Our target is a bacterial mRNA interferase, with this sequence: MTTPKQGDIYLVVLDPTIGTEMAKTRPGVIISNDHANKGSNRVSIVPITSSNVVKVYPFEVFLPAKSESSLTCDSKIACDQVRSIDKRRLLKKLGSVSYDTMEGIKAALRLHFAL

We start from an antibody Fv, its heavy chain (HC) and light chain (LC) each numbered sequentially: VH: EVQLQQSGPELVQPGASVKISCKTSGYTFTSYYMHWVKQSHGKSLEWIGGISTLSGTPSYKQSFKDKATLTVDKSSSTAYMELNSLTSEDSAVYYCATGRYAYWGQGTLVTVSA VL: DILLTQSPAILSVSPGERVSFSCRASQSVSNNVHWFQQRINGSPRLLIEYTSNLHSGIPSRFSGSGSGTDFTLTINSVESEDIADYYCQQTSNGPPTFGSGTKLEIK

Predicted complex (target, then binder):
């Protein structure tokens, strides 16, 4: 497995989870910086969902179908569902988000964390 | 109908500053990142920077960090780029673009006289 | 910054011919490559986004393909209105960058 990079989209095993945490195996975006990604066994991610994409909150980022690699339906990136995970949860690289999408993720994270 | 209407051409002396406007209509201004692109005569396109129309947070190509200042006015659905300390190297057409580059302004010609 | 090398600089073809434009990235850009047409005195016009997605209103004779570092724009049967400069753009890592362009001439 190559080193995950910020903006990469991976298929991620999220289980086990509790309550309203996003679960199952689904796409996620690597949001940790590349220095950290090289030097640690963990990465930080935000998950992607195709559920309820008509409503996109300020802490979410819309991702149109057939835009970023390997995504075939309209989706959104749930930037409030930040998760630090072991790299072993990363199954397969699906592609990378665009510059605009990554800037949108950064803005959503700043909003969510009051930064 | 989406429109990006840029301010008119500028003829300026070296050392001056210009502020280019990009007034938008026909879509929700805060839905898309706003980009600014330079095209010198007969040359390719060069990304200058972009700005979140929601937060007002700009991002710049390193070579333009000290040249360009990007701002937005949400109340008028208008984006601005100010270019400072102009030299002949800054003579170009400048475009605004949004909607993930689906919509472009008509371009603003900046000519820096010798 | 990711360098996009377009070749050749000039393509000269007859009406009705198939033409392909090459764009090579200095490192992988996933599928985040887009193609633009720019006619004389015009603004760039988005043709293809995300390697192969034909933008709304663009004629079906335009298509895109590629992955990773090598990307191609194809016009299946060139028409006189296709005289223009063609640019690729990547939006994946770091600042977005554009290729140097390929001019299409019609014999």
């Amino acid at each position: 497995m190559t080193t995950p990079k910020q903006g990469d989209i991976y298929l991620v095993v999220l289980d086990p989870t509790i309550g309203t945490e996003m679960a199952k195996t689904r796409p996620g975006v690597i949001i940790s910086n590349d220095h950290a990604n090289k030097g640690s066994n963990r990465v930080s991610i935000v998950p992607i969902t195709s559920s309820n994409v008509v409503k996109v909150y300020p802490f979410e980022v819309f991702l149109p179908a057939k835009s970023e690699s390997s995504l075939t339906c309209d989706s959104k990136i749930a930037c409030d569902q930040v998760r630090s995970i072991d790299k072993r949860r990363l199954l397969k690289k699906l592609g990378s988000v665009s510059y605009d999408t990554m800037e949108g993720i950064k803005a959503a994270l700043r909003l969510h964390f009051a930064l | 109908e989406v429109q990006l209407q840029q301010s008119g051409p500028e003829l300026v002396q070296p050392g001056a500053s210009v502020k280019i406007s990009c007034k938008t209509s026909g879509y929700t201004f805060t839905s898309y990142y706003m980009h600014w692109v330079k095209q010198s005569h007969g040359k390719s396109l060069e990304w200058i920077g972009g700005i979140s129309t929601l937060s007002g947070t700009p991002s710049y190509k390193q070579s333009f960090k000290d040249k360009a200042t990007l701002t937005v006015d949400k109340s008028s659905s208008t984006a601005y780029m100010e270019l400072n300390s102009l030299t002949s190297e800054d003579s170009a057409v400048y475009y605004c673009a949004t909607g993930r580059y689906a919509y472009w302004g008509q371009g603003t010609l900046v000519t820096v006289s010798a | 910054d990711i360098l996009l090398t377009q070749s050749p600089a000039i393509l000269s073809v007859s009406p009705g011919e198939r033409v392909s434009f090459s764009c090579r990235a200095s490192q992988s850009v996933s599928n985040n490559v887009h193609w633009f047409q720019q006619r004389i005195n015009g603004s760039p016009r988005l043709l293809i986004e995300y390697t192969s997605n034909l933008h709304s209103g663009i004629p079906s004779r335009f298509s895109g393909s590629g992955s990773g570092t090598d990307f191609t724009l194809t016009i299946n049967s060139v028409e006189s209105e296709d005289i223009a400069d063609y640019y690729c753009q990547q939006t994946s890592n770091g600042p977005p960058t554009f290729g140097s362009g390929t001019k299409l001439e019609i014999k």

Nothing here comes from a binding measurement; every structure and every outcome is a computed prediction.

The first mutant has aspartate in place of HC Ser55, in CDR-H2, and tyrosine in place of LC Ser92, in CDR-L3. The HC serine has no lasting contact with the target, and the LC serine only grazes the target's stretch from Ser96 to Tyr99. This mutant ranks better than the start and becomes the reference, the best design so far, on which we build and against which we compare. HC Asp55 forms a salt bridge with target Arg110, which also gains a hydrogen bond from HC Thr57, while LC Tyr92 rests against target Ser96. Either the charge pairing or the added packing could account for the gain.

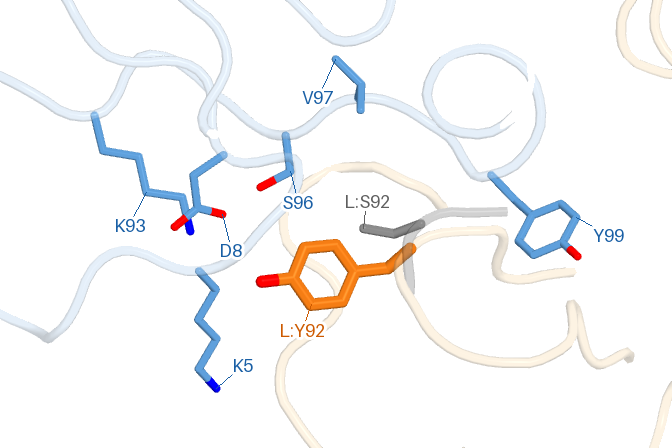
Tyrosine (orange) in place of LC Ser92 (gray), with target residues in blue, including Ser96, Val97 and Tyr99. Here and below, any dashes link polar atoms that lie close in one sampled model; the text follows the consensus of the predictions, so the two can differ.

Next we have leucine in place of HC Tyr33, valine in place of LC Thr51 and proline in place of LC Thr91. The tyrosine, in CDR-H1, lies against target Tyr99 and Glu103. LC Thr51, in CDR-L2, has no regular target partner, and LC Thr91, in CDR-L3, shares a backbone hydrogen bond with target Tyr99. Predicted binding is stronger, so all three edits enter the reference. HC Leu33 packs against target Asp100 and Glu103, LC Val51 stays out of contact, and LC Pro91 keeps the backbone bond, as its carbonyl allows. Elsewhere, HC Ser59 now hydrogen-bonds to target Glu103, and the backbone of LC Tyr92 to that of target Tyr99. Perhaps proline steadies the loop, or leucine fits more easily than the ring; we cannot separate the effects.

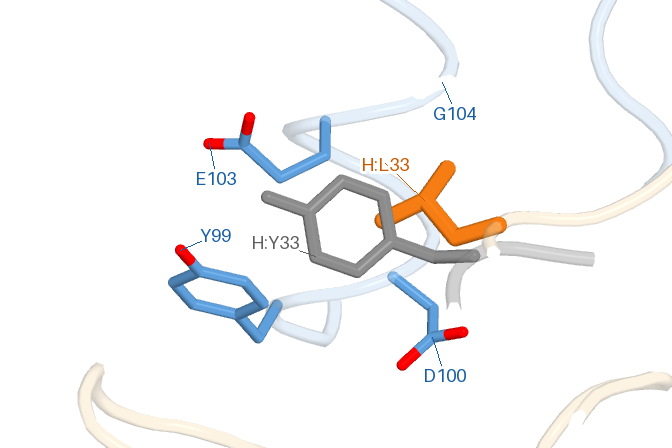
Leucine in place of HC Tyr33, beside target Tyr99, Asp100, Glu103 and Gly104.

Now take glutamate in place of HC Leu33, serine in place of HC Arg100 and histidine in place of LC Asn32. The leucine sits against target Asp100 and Glu103. The arginine, in CDR-H3, makes a salt bridge with target Glu68 and hydrogen bonds to target Thr101 and the backbone of target Phe62. The asparagine, in CDR-L1, just brushes target Glu68, Ser96 and Ser98. The mutant scores far below the reference. Its placement on the target is too uncertain for us to read new contacts. A plausible cause is electrostatic, since the edits remove a positive charge and add a negative one opposite an acidic surface.

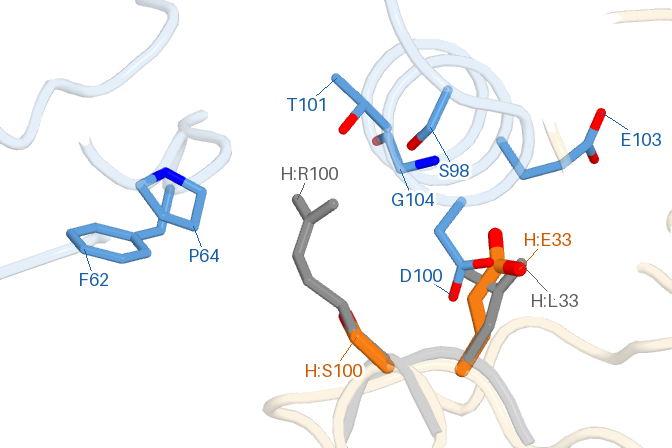
Serine in place of HC Arg100 and glutamate in place of HC Leu33, laid onto the reference pose near target Phe62, Asp100, Thr101 and Glu103.

What about arginine in place of HC Leu33, on its own? The leucine's neighbours, remember, are target Asp100 and Glu103. This edit is predicted to weaken binding greatly. The arginine does form a salt bridge with target Asp100 and still leans on target Glu103, although HC Ser59 loses its hydrogen bond to that glutamate. These contacts hardly explain so large a drop. Burying a long, charged side chain here may cost more than the salt bridge repays.

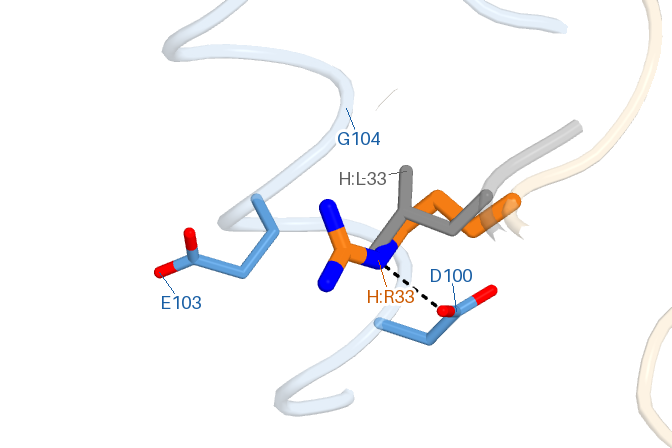
Arginine in place of HC Leu33, with target Asp100, Glu103 and Gly104.

We turn to asparagine in place of HC Leu33, histidine in place of LC Asn32 and lysine in place of LC Tyr92. The leucine packs against target Asp100 and Glu103, and LC Asn32 only skims the target. The tyrosine touches and hydrogen-bonds to target Ser96, besides its backbone bond to target Tyr99. The mutant ranks about level with the reference, which we keep. HC Asn33 hydrogen-bonds to the side chain and backbone of target Asp100. LC His32 lies against target Glu68, Val97 and Ser98 and bonds to the backbone of target Ser96. LC Lys92 retains only the backbone bond, and HC Ser59 lets go of target Glu103. Gains and losses may simply cancel.

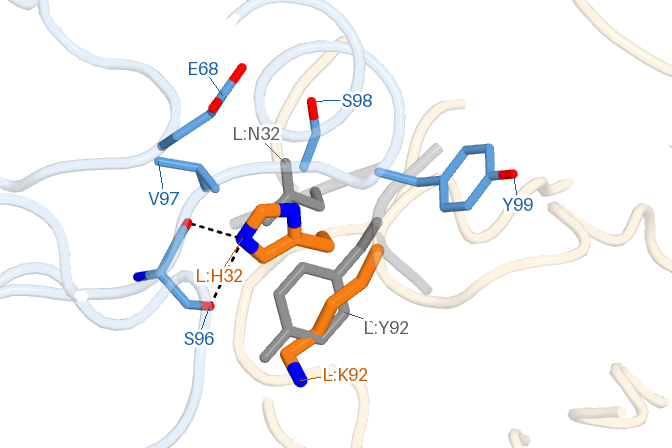
Lysine in place of LC Tyr92 and histidine in place of LC Asn32, near target Glu68 and Ser96 through Tyr99.

Consider tyrosine in place of HC Asp55 with lysine in place of HC Arg100. The aspartate pairs with target Arg110, and the arginine reaches target Phe62, Glu68 and Thr101. Predicted binding is much weaker. HC Tyr55 settles against target Ala107 and HC Lys100 against target Asp100, and neither makes a salt bridge. HC Thr57 loses target Arg110 and HC Leu54 loses target Ala107, while new contacts from HC His35 and LC Asn32 fail to compensate. Lysine keeps the charge but probably cannot match the spread of hydrogen bonds from arginine's guanidinium group. Still, either edit could be the main cause.

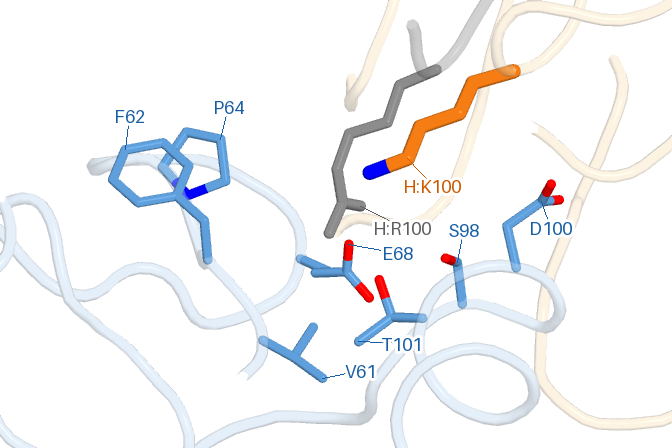
Lysine in place of HC Arg100, among target Phe62, Glu68, Ser98, Asp100 and Thr101.

Within CDR-H2, we now put tryptophan in place of HC Leu54, serine in place of HC Asp55 and leucine in place of HC Ser59. The old residues respectively touch target Ala107, pair with target Arg110 and hydrogen-bond to target Glu103. This one ranks far worse, and the antibody shifts on the target. HC Trp54 lies against target Arg110 and HC Leu59 against target Tyr99, but HC Ser55 finds no stable partner. Some contacts appear elsewhere, yet HC Thr57 loses target Arg110, and the framework residue HC Trp47 loses target Tyr99. Hydrophobic bulk seems a poor substitute for the polar links that may position this loop.

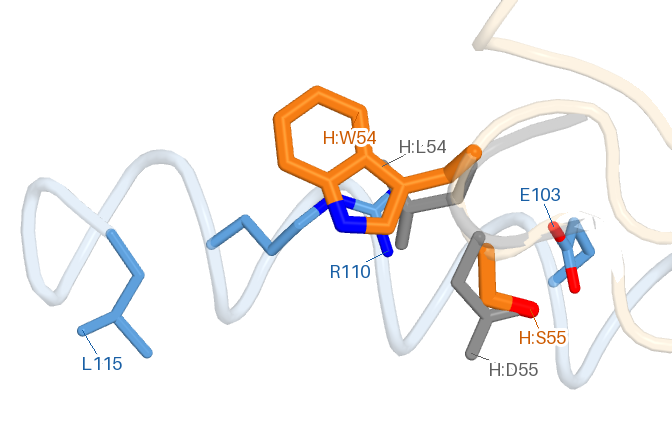
Tryptophan in place of HC Leu54 and serine in place of HC Asp55, with the reference laid onto the new pose near target Glu103, Arg110 and Leu115.

Over in CDR-L3, we try leucine in place of LC Pro96, which rests against target Tyr99. The mutant scores above the reference and takes over that role. Leucine touches the same tyrosine, so the new contacts are all elsewhere: HC His35 now also packs against target Tyr99, and HC Tyr101 touches and hydrogen-bonds to target Asp100. The bond from HC Ser59 to target Glu103 is lost. The larger aliphatic side chain probably fills out the space around target Tyr99 and helps the neighbouring HC residues settle.

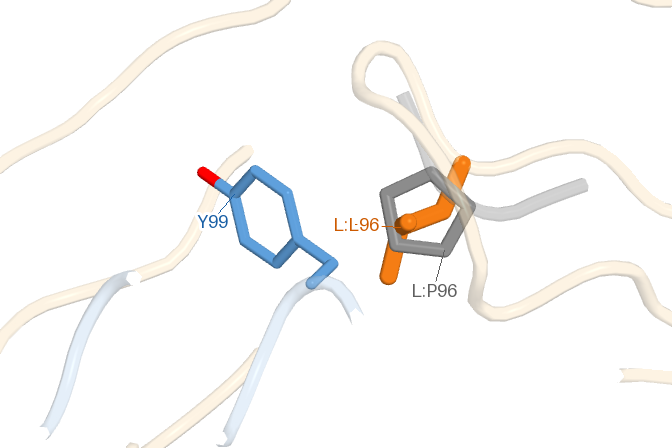
Leucine in place of LC Pro96, next to target Tyr99.

Our next mutant carries arginine in place of HC Tyr101, in CDR-H3, and phenylalanine in place of LC Gly94, in CDR-L3. The tyrosine has those contacts with target Asp100, and the glycine scarcely reaches target Tyr99. Together the edits are predicted to weaken binding. HC Arg101 makes a salt bridge with target Asp100, and LC Phe94 meets target Tyr99. However, LC Tyr92 loses its backbone bond to that tyrosine, and LC Asn32 comes away from target Ser98. Replacing glycine may distort the loop, or arginine may fit less well than the ring.

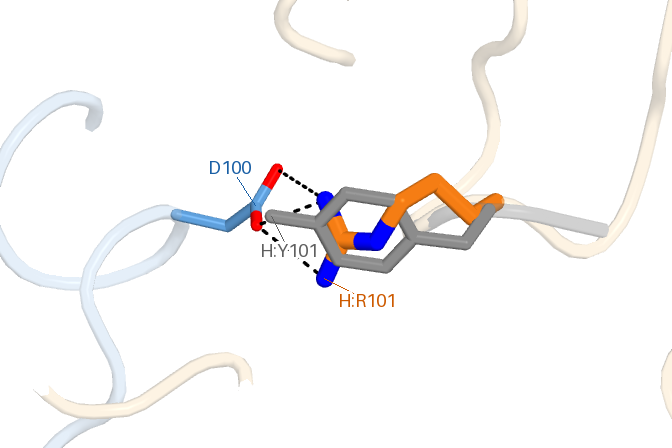
Arginine in place of HC Tyr101, facing target Asp100.

Here is phenylalanine in place of HC Thr57, the CDR-H2 residue that touches and hydrogen-bonds to target Arg110. Predicted binding is essentially unchanged, and the reference stands. The ring lies against the same arginine without the hydrogen bond, suggesting that the bond is worth little or that broader packing makes up for it.

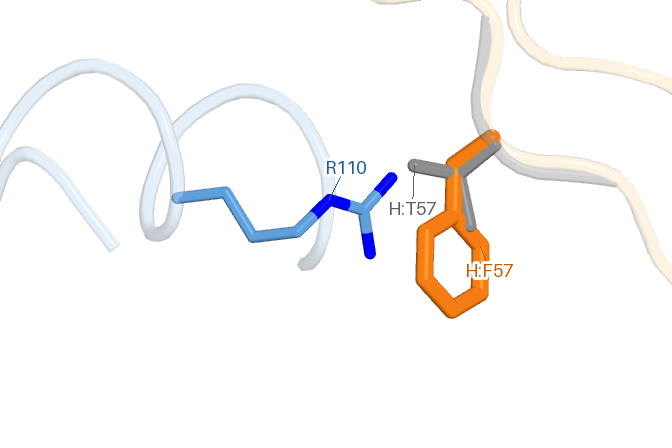
Phenylalanine in place of HC Thr57, alongside target Arg110.

Now we combine methionine in place of HC Ser59, methionine in place of LC Tyr92 and valine in place of LC Leu96. The serine has only glancing contact with target Tyr99 and Glu103. The tyrosine rests on target Ser96 and shares a backbone bond with target Tyr99, which the leucine also touches. The combination ranks worse. HC Met59 reaches target Tyr99 and Glu103, and HC Leu33 gains contact with target Asp100, while LC Met92 keeps the backbone bond but loses target Ser96. LC Val96 still touches target Tyr99, yet the HC His35 and HC Tyr101 contacts that arrived with leucine disappear. Valine, like proline, may be too short to support them, although this mutant does not isolate it.

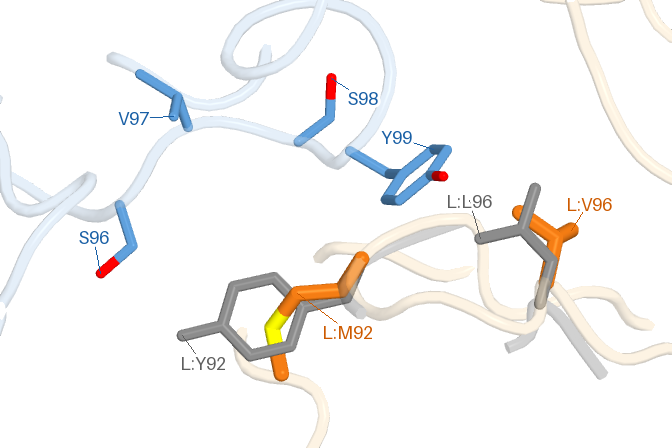
Methionine in place of LC Tyr92 and valine in place of LC Leu96, with target Ser96 through Tyr99.

Suppose we put asparagine in place of HC His35 and glutamine in place of HC Asp55. The histidine, in CDR-H1, touches target Tyr99 and hydrogen-bonds to target Asp100, and the aspartate pairs with target Arg110. The result scores below the reference. HC Asn35 keeps the hydrogen bond but not the packing, and HC Gln55 lies against target Ala107 with no salt bridge. Despite some gains elsewhere, HC Thr57 loses target Arg110, and HC Arg100 loses a hydrogen bond to target Ser98. Every mutant that gives up HC Asp55 has fared worse, which suggests its charge matters, though other edits always come along.

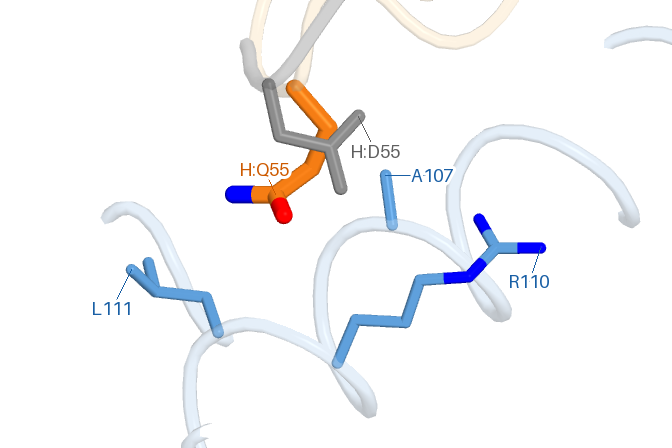
Glutamine in place of HC Asp55, near target Ala107, Arg110 and Leu111.

In CDR-L2, we try tryptophan in place of LC Tyr50, which covers target Ser67 and Glu68 and hydrogen-bonds to the glutamate. The mutant scores about the same as the reference, so tyrosine stays. Tryptophan covers the same residues and extends to target Ser98, but lacks the hydrogen bond. Extra surface plausibly offsets the missing hydroxyl.

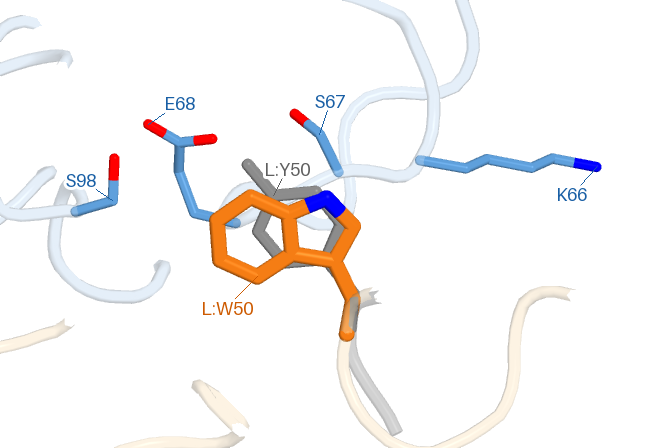
Tryptophan in place of LC Tyr50, beside target Lys66, Ser67, Glu68 and Ser98.

Then comes methionine in place of HC Leu54, whose partner is target Ala107. Predicted binding hardly moves, and the edit is not kept. Methionine touches target Pro58 instead, apparently trading one small hydrophobic contact for another of similar value.

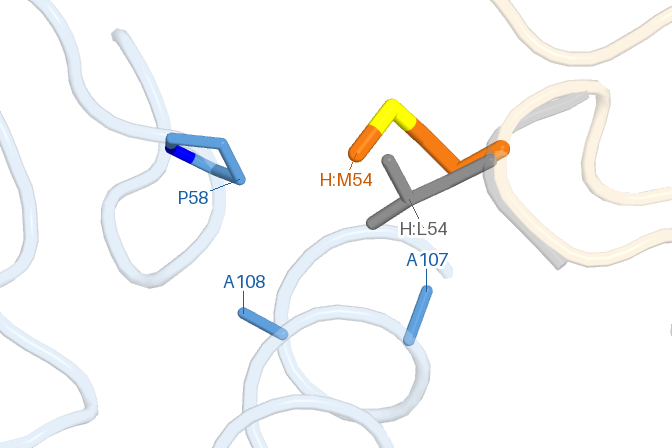
Methionine in place of HC Leu54, with target Pro58, Ala107 and Ala108.

And valine in place of HC Thr57? The threonine, as we have seen, packs against target Arg110 and hydrogen-bonds to it. This mutant ranks on a par with the reference, which remains in place. Valine has nearly the same shape and keeps the packing without the hydrogen bond. Taken with phenylalanine, it suggests that the hydroxyl is dispensable.

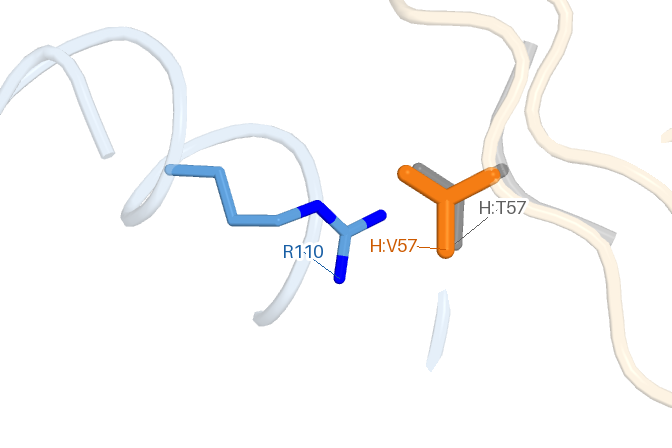
Valine in place of HC Thr57, next to target Arg110.

That leaves the reference established by the LC Leu96 edit as our best design: VH: EVQLQQSGPELVQPGASVKISCKTSGYTFTSYLMHWVKQSHGKSLEWIGGISTLDGTPSYKQSFKDKATLTVDKSSSTAYMELNSLTSEDSAVYYCATGRYAYWGQGTLVTVSA VL: DILLTQSPAILSVSPGERVSFSCRASQSVSNNVHWFQQRINGSPRLLIEYVSNLHSGIPSRFSGSGSGTDFTLTINSVESEDIADYYCQQPYNGPLTFGSGTKLEIK

It differs from the start by HC Leu33 and Asp55 and by LC Val51, Pro91, Tyr92 and Leu96. It ranks far better than the start, and its interface is predicted with confidence. Of these edits, only LC Leu96 is introduced on its own.

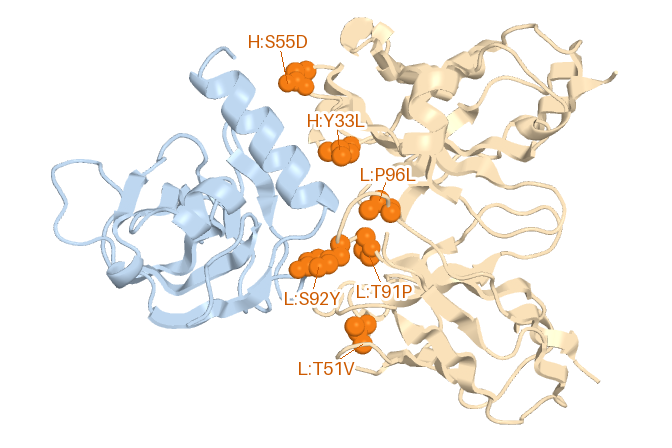
The whole final complex, with the target in pale blue, the binder in pale orange and the side chains that differ from the start as orange spheres.

So what does this target want? The predictions favor enclosing target Tyr99 with HC Leu33, HC His35, HC Trp47 and LC Leu96, where leucine does better than proline, while LC Pro91 and Tyr92 bond to its backbone. They favor hydrogen bonds to target Asp100 from the ring-bearing HC His35 and Tyr101. On either side they favor matched charges: aspartate at HC 55 for target Arg110, and arginine at HC 100 for target Glu68, with further bonds to target Ser98 and Thr101.

There is more freedom elsewhere. LC 50 accepts tyrosine or tryptophan against the target's Ser67 and Glu68, HC 54 accepts leucine or methionine, and HC 57 accepts threonine, valine or phenylalanine.

The predictions argue against arginine at HC 33. Less directly, through combined edits, they argue against glutamate there, against giving up HC Asp55 or Arg100, and against shortening LC Leu96. Nor do they favor a salt bridge for its own sake: both mutants that pair a new arginine with target Asp100 have weaker predicted binding.